Researcher: What is the target, and where does the binder sit?

Modeller: It is a bacterial Sel1 repeat family protein. An 86-residue minibinder covers a site of helices and loops rich in lysines and aromatic residues. All structures and binding effects here are computed predictions, not laboratory measurements.

Researcher: The target sequence is: MTKKLLCFVFLTVSIFANAQNRYDTPANATFTNTYVPMTHEEMMLRAAAEVYREKRAREDFDKYSRTAYEYLQKKQIGYFTSYANAALSTGYYNSQLYYNLGISYYLSGQKRKGKKFLKKALKKGFLEANRALFAIKKKEILSYSWFIY

The starting binder is: SEEEEELEETLEMEELLEELLEELAELLEQEQAASEAEESGSSSSSSYMYVDENGRVAYRKGSRADRERFLSTLIALIRELAAKLA

Here is the predicted structure of the unmutated complex.
């Protein structure tokens, strides 16, 4: 194991321990540090509103993603990019969408932006993005075959 | 040669991992601040991820599920790099 890997393991453990080793203001029986909380009914209504808002956002994400991929299958990168960004504007993502958006920007000549999205895809679990980043560093020419459906 | 390409790929992975470690430090600073806010009665993180119509997992940006996804990725990259160095 290299020193960098060992340092990473220690860093991860240290950060996790620090997140749990937080100093809290004591909860004294005679003192309340917080504003009077919402009623149970108000909390339930806000939770329900959040559920509906998130359901709508997820439906829109699916709709825009589907439309984006339909255009990508027709090799219309410009429309793919527009609808992929519309999907991301809902506040949701999946890592594969980040990857294909990175490929689309790279093919369109926006290479720095393409690399940025490929790195986003990688850090969100799309490990195949590493191959694209490596290919770019080796000056390999990317093509439509690099899209992953 | 094939050996030279594999070495270069390994060095690239180490460099990428270093960049991700820097992002992890920044993310965990943000996580500490967010965790303090969430302890006051935050919503469930399961409502911020779902399986989309194509079977892929989608996440709300900035959610706890999103941050945990990132941490899981770092662990996977460490395991992959360790396997290549063995």

Call the best design so far the parent. Binder Tyr59 lies against target Tyr93, their backbones hydrogen-bonded. Is Y59M bad news for binding?

Modeller: Yes, predicted binding suffers. Met59 keeps both contacts, but others disappear, including binder Asp52's hydrogen bond to target Asn94. The ring may help position this strand.

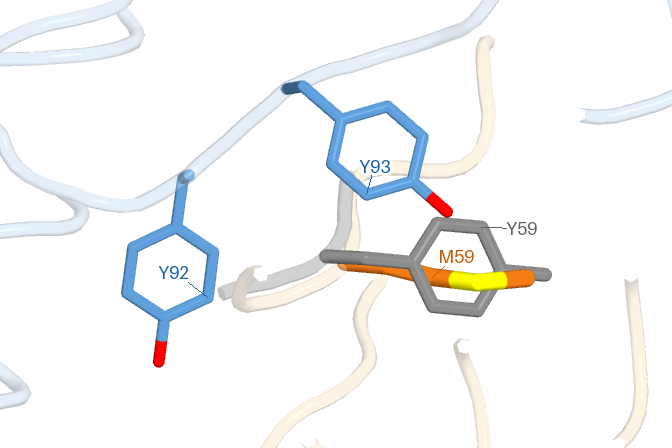
Y59M beside target Tyr92 and Tyr93, with the old side chain gray, the new one orange and target residues blue. Only one of the repeated predictions is pictured each time, with dashes for its possible hydrogen bonds; the discussion ignores those that don't recur across predictions.

Researcher: Binder Glu12 touches target Phe134 and forms a salt bridge with Lys137. I need something at least as good as the parent. Does E12F clear that bar?

Modeller: Yes, it is predicted to surpass it, and becomes the parent. Phe12 rests against target Leu133, Phe134 and Lys137. Covering this hydrophobic patch probably outweighs the lost charge pair.

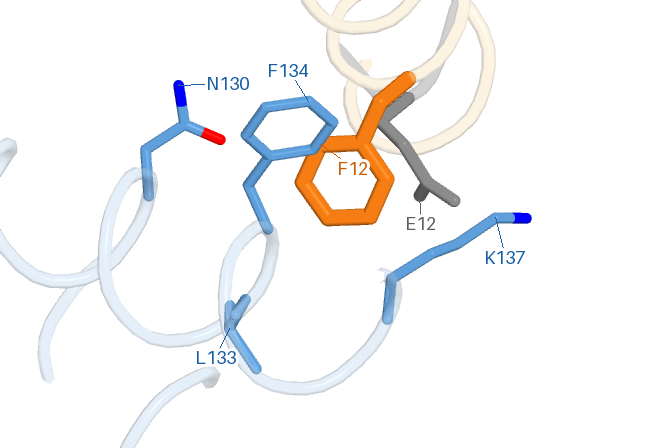
E12F beside target Leu133, Phe134 and Lys137.

Researcher: Binder Tyr50 contacts target Arg58, Asp62 and Tyr92, while binder Lys61 meets Leu88, Gly91 and Tyr93. Would Y50D with K61W bind less well?

Modeller: Yes, far less well in the prediction, with no reliable placement of the binder. Asp50 might repel target Asp62, or tryptophan might crowd the loop, but their effects cannot be separated.

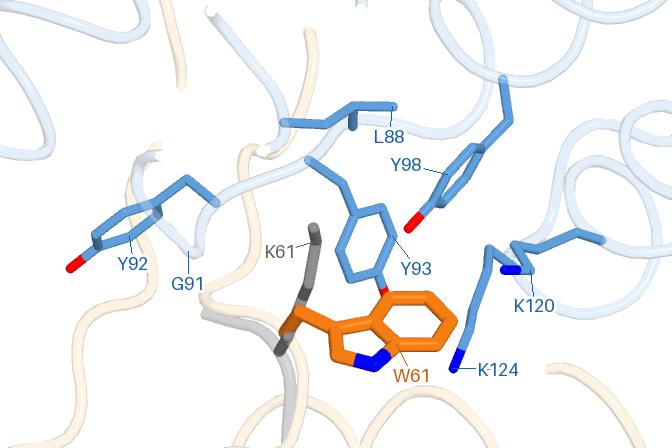
K61W overlaid on the parent's pose, near target Leu88, Gly91 and Tyr93.

Researcher: Binder Phe70 leans on target Lys123. F70H: keep or toss?

Modeller: Keep; modelled binding improves, so the parent now carries it. His70 touches both Lys123 and Lys124 of the target. A smaller, polar ring may suit these charged neighbours better.

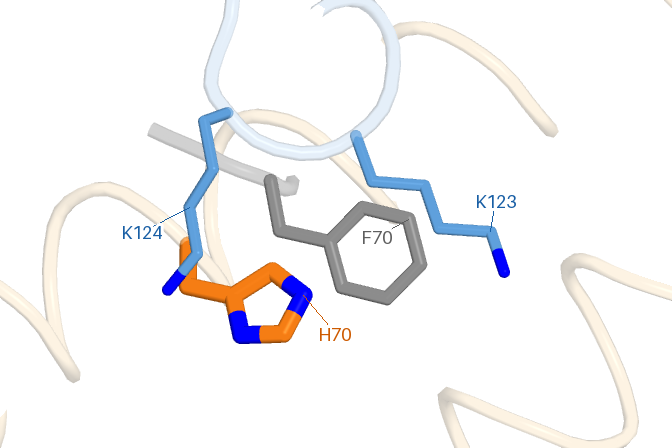
F70H beside target Lys123 and Lys124.

Researcher: Binder Glu31, in the first helix, touches target Tyr23. Does E31V hurt?

Modeller: No, the prediction is neutral, and the parent stays. Val31 makes no consistent target contact, suggesting the old one matters little.

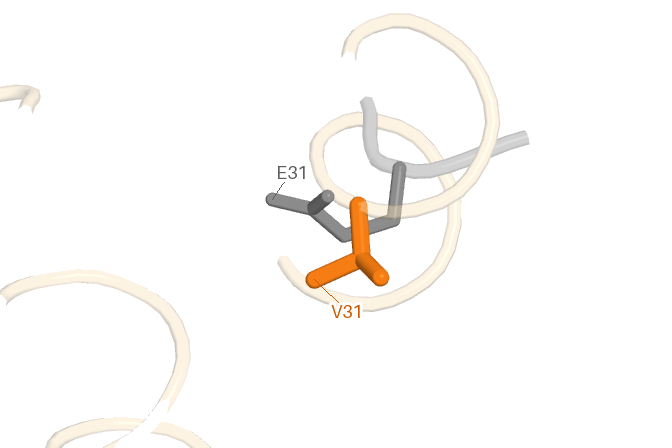
E31V with the old binder overlaid on the new pose and no target residue close enough to draw.

Researcher: Binder Glu8 grazes target Phe134 and Lys138, and binder Leu85 touches target Leu6. Does E8F with L85N at least match the parent?

Modeller: No, its predicted binding falls short. Phe8 lies against target Phe134, Lys137 and Lys138, but Asn85 has no stable partner, and the binder shifts, shedding other contacts. Either mutation could be responsible.

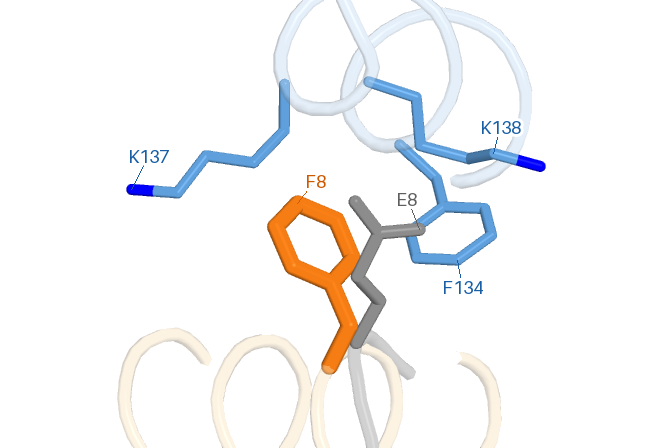
E8F beside target Phe134, Lys137 and Lys138.

Researcher: Binder Arg69, in the second helix, only brushes target Lys124 and Gly125. Would R69S weaken binding?

Modeller: No, it is expected to bind about as well, leaving the parent unchanged. Ser69 has no lasting target contact, so arginine's light touch probably adds little.

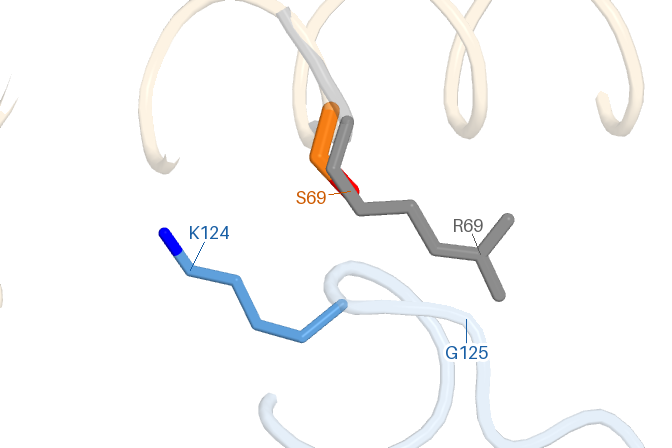
R69S near target Lys124 and Gly125.

Researcher: Binder loop residue Tyr48 hydrogen-bonds to target Glu50 and rests on Glu54. Keep or toss Y48M?

Modeller: Either; computed binding is about the same, and Tyr48 stays. Met48 still touches target Glu54 but loses the hydrogen bond, which appears dispensable.

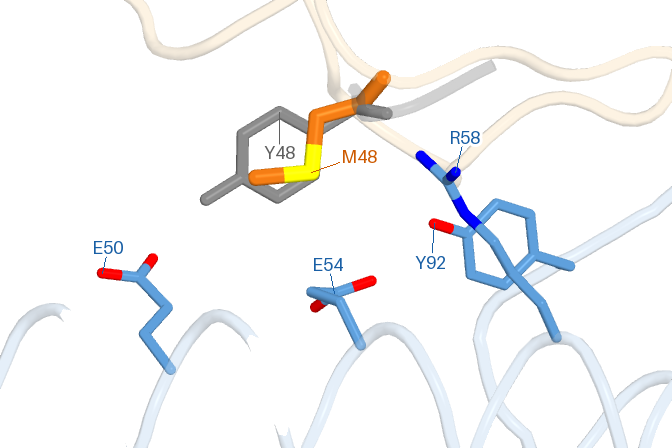
Y48M beside target Glu50, Glu54 and Arg58.

Researcher: Binder Leu28 sits against target Phe16. Is L28S bad news?

Modeller: No, it is neutral in the prediction, and is not adopted. Ser28 loses that contact, suggesting this part of the first helix contributes little.

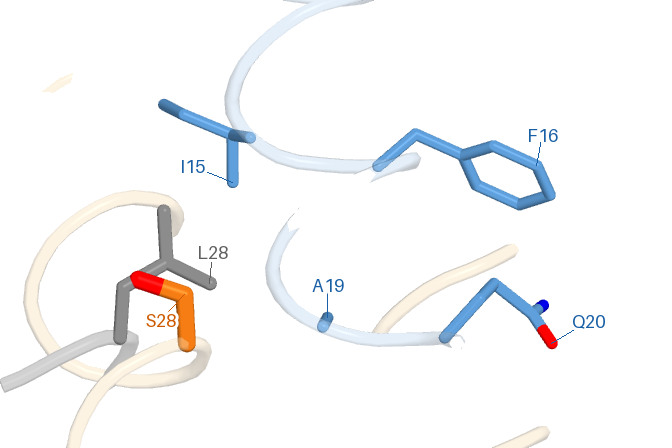
L28S near target Ile15 and Phe16.

Researcher: Binder Glu15 forms a salt bridge with target Lys137, and binder Arg79 skims target Val13. Does E15M with R79N measure up to the parent?

Modeller: No, it is predicted to fall far short, and no dependable bound arrangement emerges. Losing the salt bridge is a plausible cause, though R79N could also contribute.

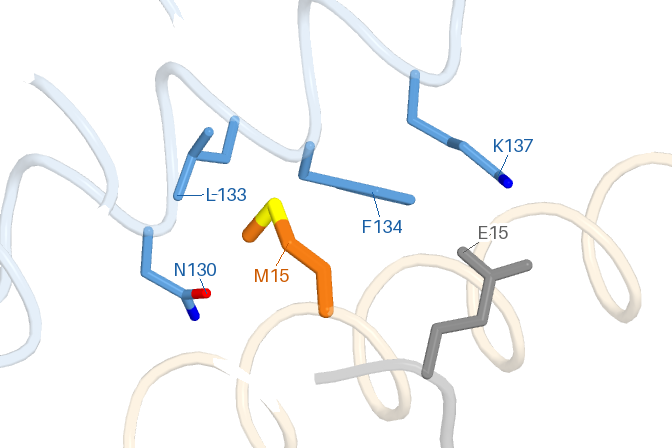
E15M overlaid on the parent's pose, near target Leu133, Phe134 and Lys137.

Researcher: Binder Leu17 has no regular target partner. Binder Lys61 hydrogen-bonds to the backbones of target Leu88 and Gly91 and touches Tyr93. Would L17Y with K61I bind less well?

Modeller: No, about as well by prediction, so the parent stands. Tyr17 finds no partner either. Ile61 loses the Leu88 bond but preserves the Gly91 and Tyr93 contacts, which may matter more than a positive charge.

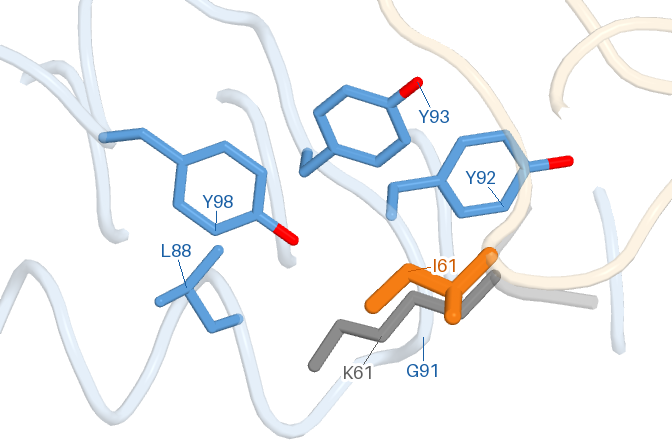
K61I beside target Leu88, Gly91 and Tyr93.

Researcher: Binder Glu5 pairs with target Lys138, and binder Leu16 nestles against target Leu122. E5Q with L16Y: keep or toss?

Modeller: Toss; predicted binding worsens sharply. Neither new residue holds a target contact. Glutamine lacks the charge for a salt bridge, and tyrosine may be too bulky here, but this mutant isolates neither effect.

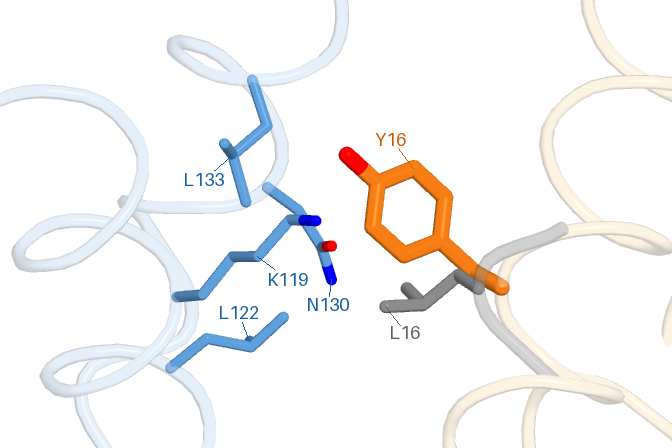
L16Y near target Lys119, Leu122 and Leu133.

Researcher: Binder Arg60 forms a salt bridge with target Glu54 and lies along Gly91 and Tyr92. Does R60P spell trouble?

Modeller: Yes, modelled binding suffers. Pro60 retains only the Tyr92 contact, and binder Tyr48 loses target Glu50 and Glu54. The missing charge and proline's constrained backbone may both unsettle this region.

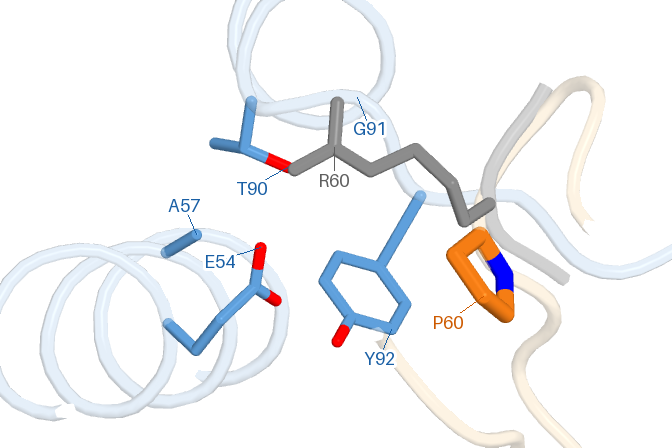
R60P beside target Glu54, Gly91 and Tyr92.

Researcher: Binder Glu8 only just reaches target Phe134 and Lys138, as binder Arg69 does Lys124 and Gly125. Does E8L with R69H clear the parent's bar?

Modeller: Yes, it exceeds it in predicted binding and becomes the parent. The binder shifts, with Leu8 against target Lys137 and Lys138, while His69 touches target Lys124 and hydrogen-bonds to its backbone. Both may fit well along the lysines' hydrocarbon stems, but neither earns the credit alone.

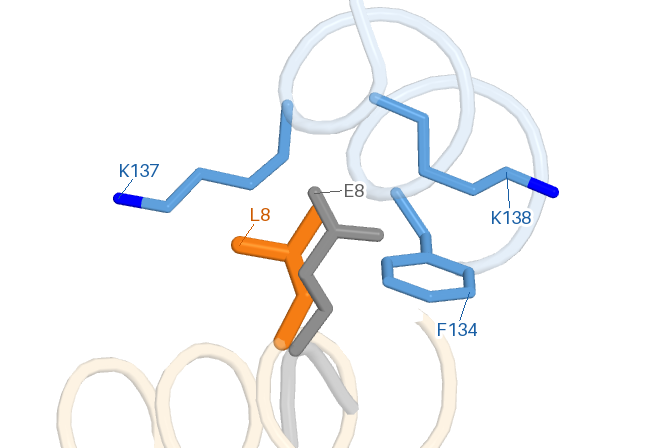
E8L beside target Phe134, Lys137 and Lys138.

Researcher: Binder Glu9 touches target Phe134, and binder Ala58 touches target Phe61. Would E9Q with A58V bind more weakly?

Modeller: No, computed binding is similar, and neither is carried forward. Both contacts persist and Val58 adds target Tyr92, while nearby hydrogen bonds are lost and gained. These changes may cancel out.

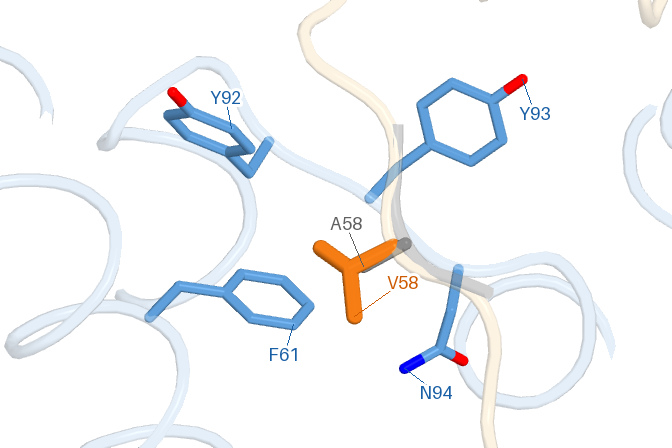
A58V with the old binder overlaid on the new pose, near target Phe61 and Tyr92.

Researcher: Binder loop residue Asn54 lightly touches target Tyr69. Keep or toss N54F?

Modeller: Either; predicted binding is essentially unaffected, so Asn54 stays. Phe54 spreads across target Ser65, Arg66 and Tyr69, and the contacts do not explain why this brings no gain.

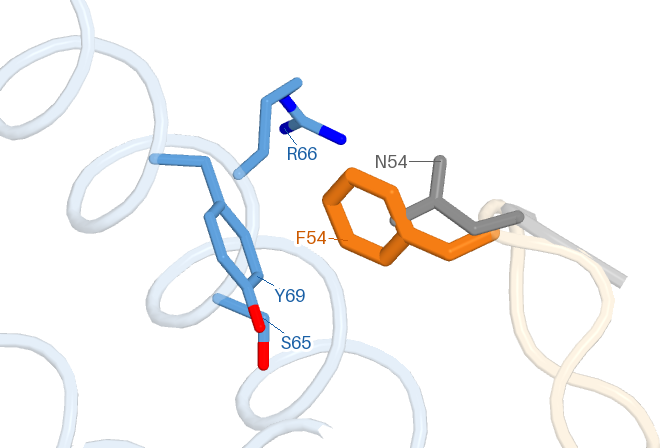
N54F with the old binder overlaid on the new pose, near target Ser65, Arg66 and Tyr69.

Researcher: Which design is best overall?

Modeller: The one carrying E8L, E12F, R69H and F70H. It is predicted to bind far better than the start, with a confidently modelled interface.

Its sequence is: SEEEEELLETLFMEELLEELLEELAELLEQEQAASEAEESGSSSSSSYMYVDENGRVAYRKGSRADREHHLSTLIALIRELAAKLA

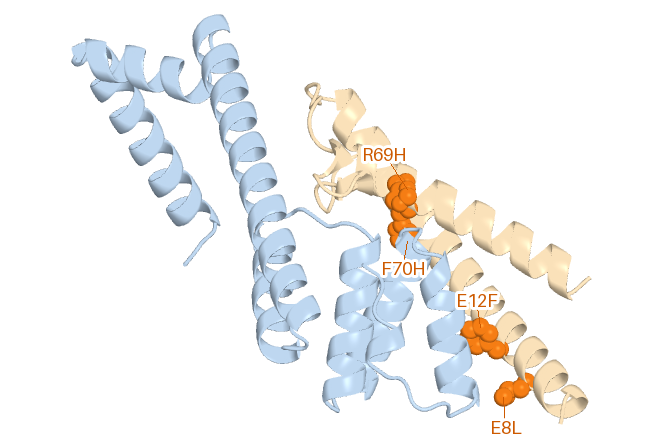
The final complex, with the target pale blue, the binder pale orange and side chains that differ from the start as orange spheres.

Researcher: What does this target want from a binder?

Modeller: On the binder's first helix, the predictions favor hydrophobic side chains flanked by acids. Phe12 covers target Leu133 and Phe134, with binder Leu8 nearby, and Leu16 meets target Leu122. Binder Glu5 and Glu15 pair with target Lys138 and Lys137. On the second helix, they favor histidines beside target Lys123 and Lys124, with the clearest evidence at position 70.

Between those helices, they favor keeping binder Tyr59 against target Tyr93, Arg60 paired with target Glu54, and probably Tyr50 beside target Asp62. Binder positions 28, 31, 48 and 54 tolerate the mutations tried without benefiting.

They argue against methionine at 59 and proline at 60. The largest predicted losses come from the pairs Y50D with K61W, E15M with R79N, and E5Q with L16Y, so be wary of placing an acid beside a target acid, removing the first helix's salt bridges, or enlarging residues that already fit.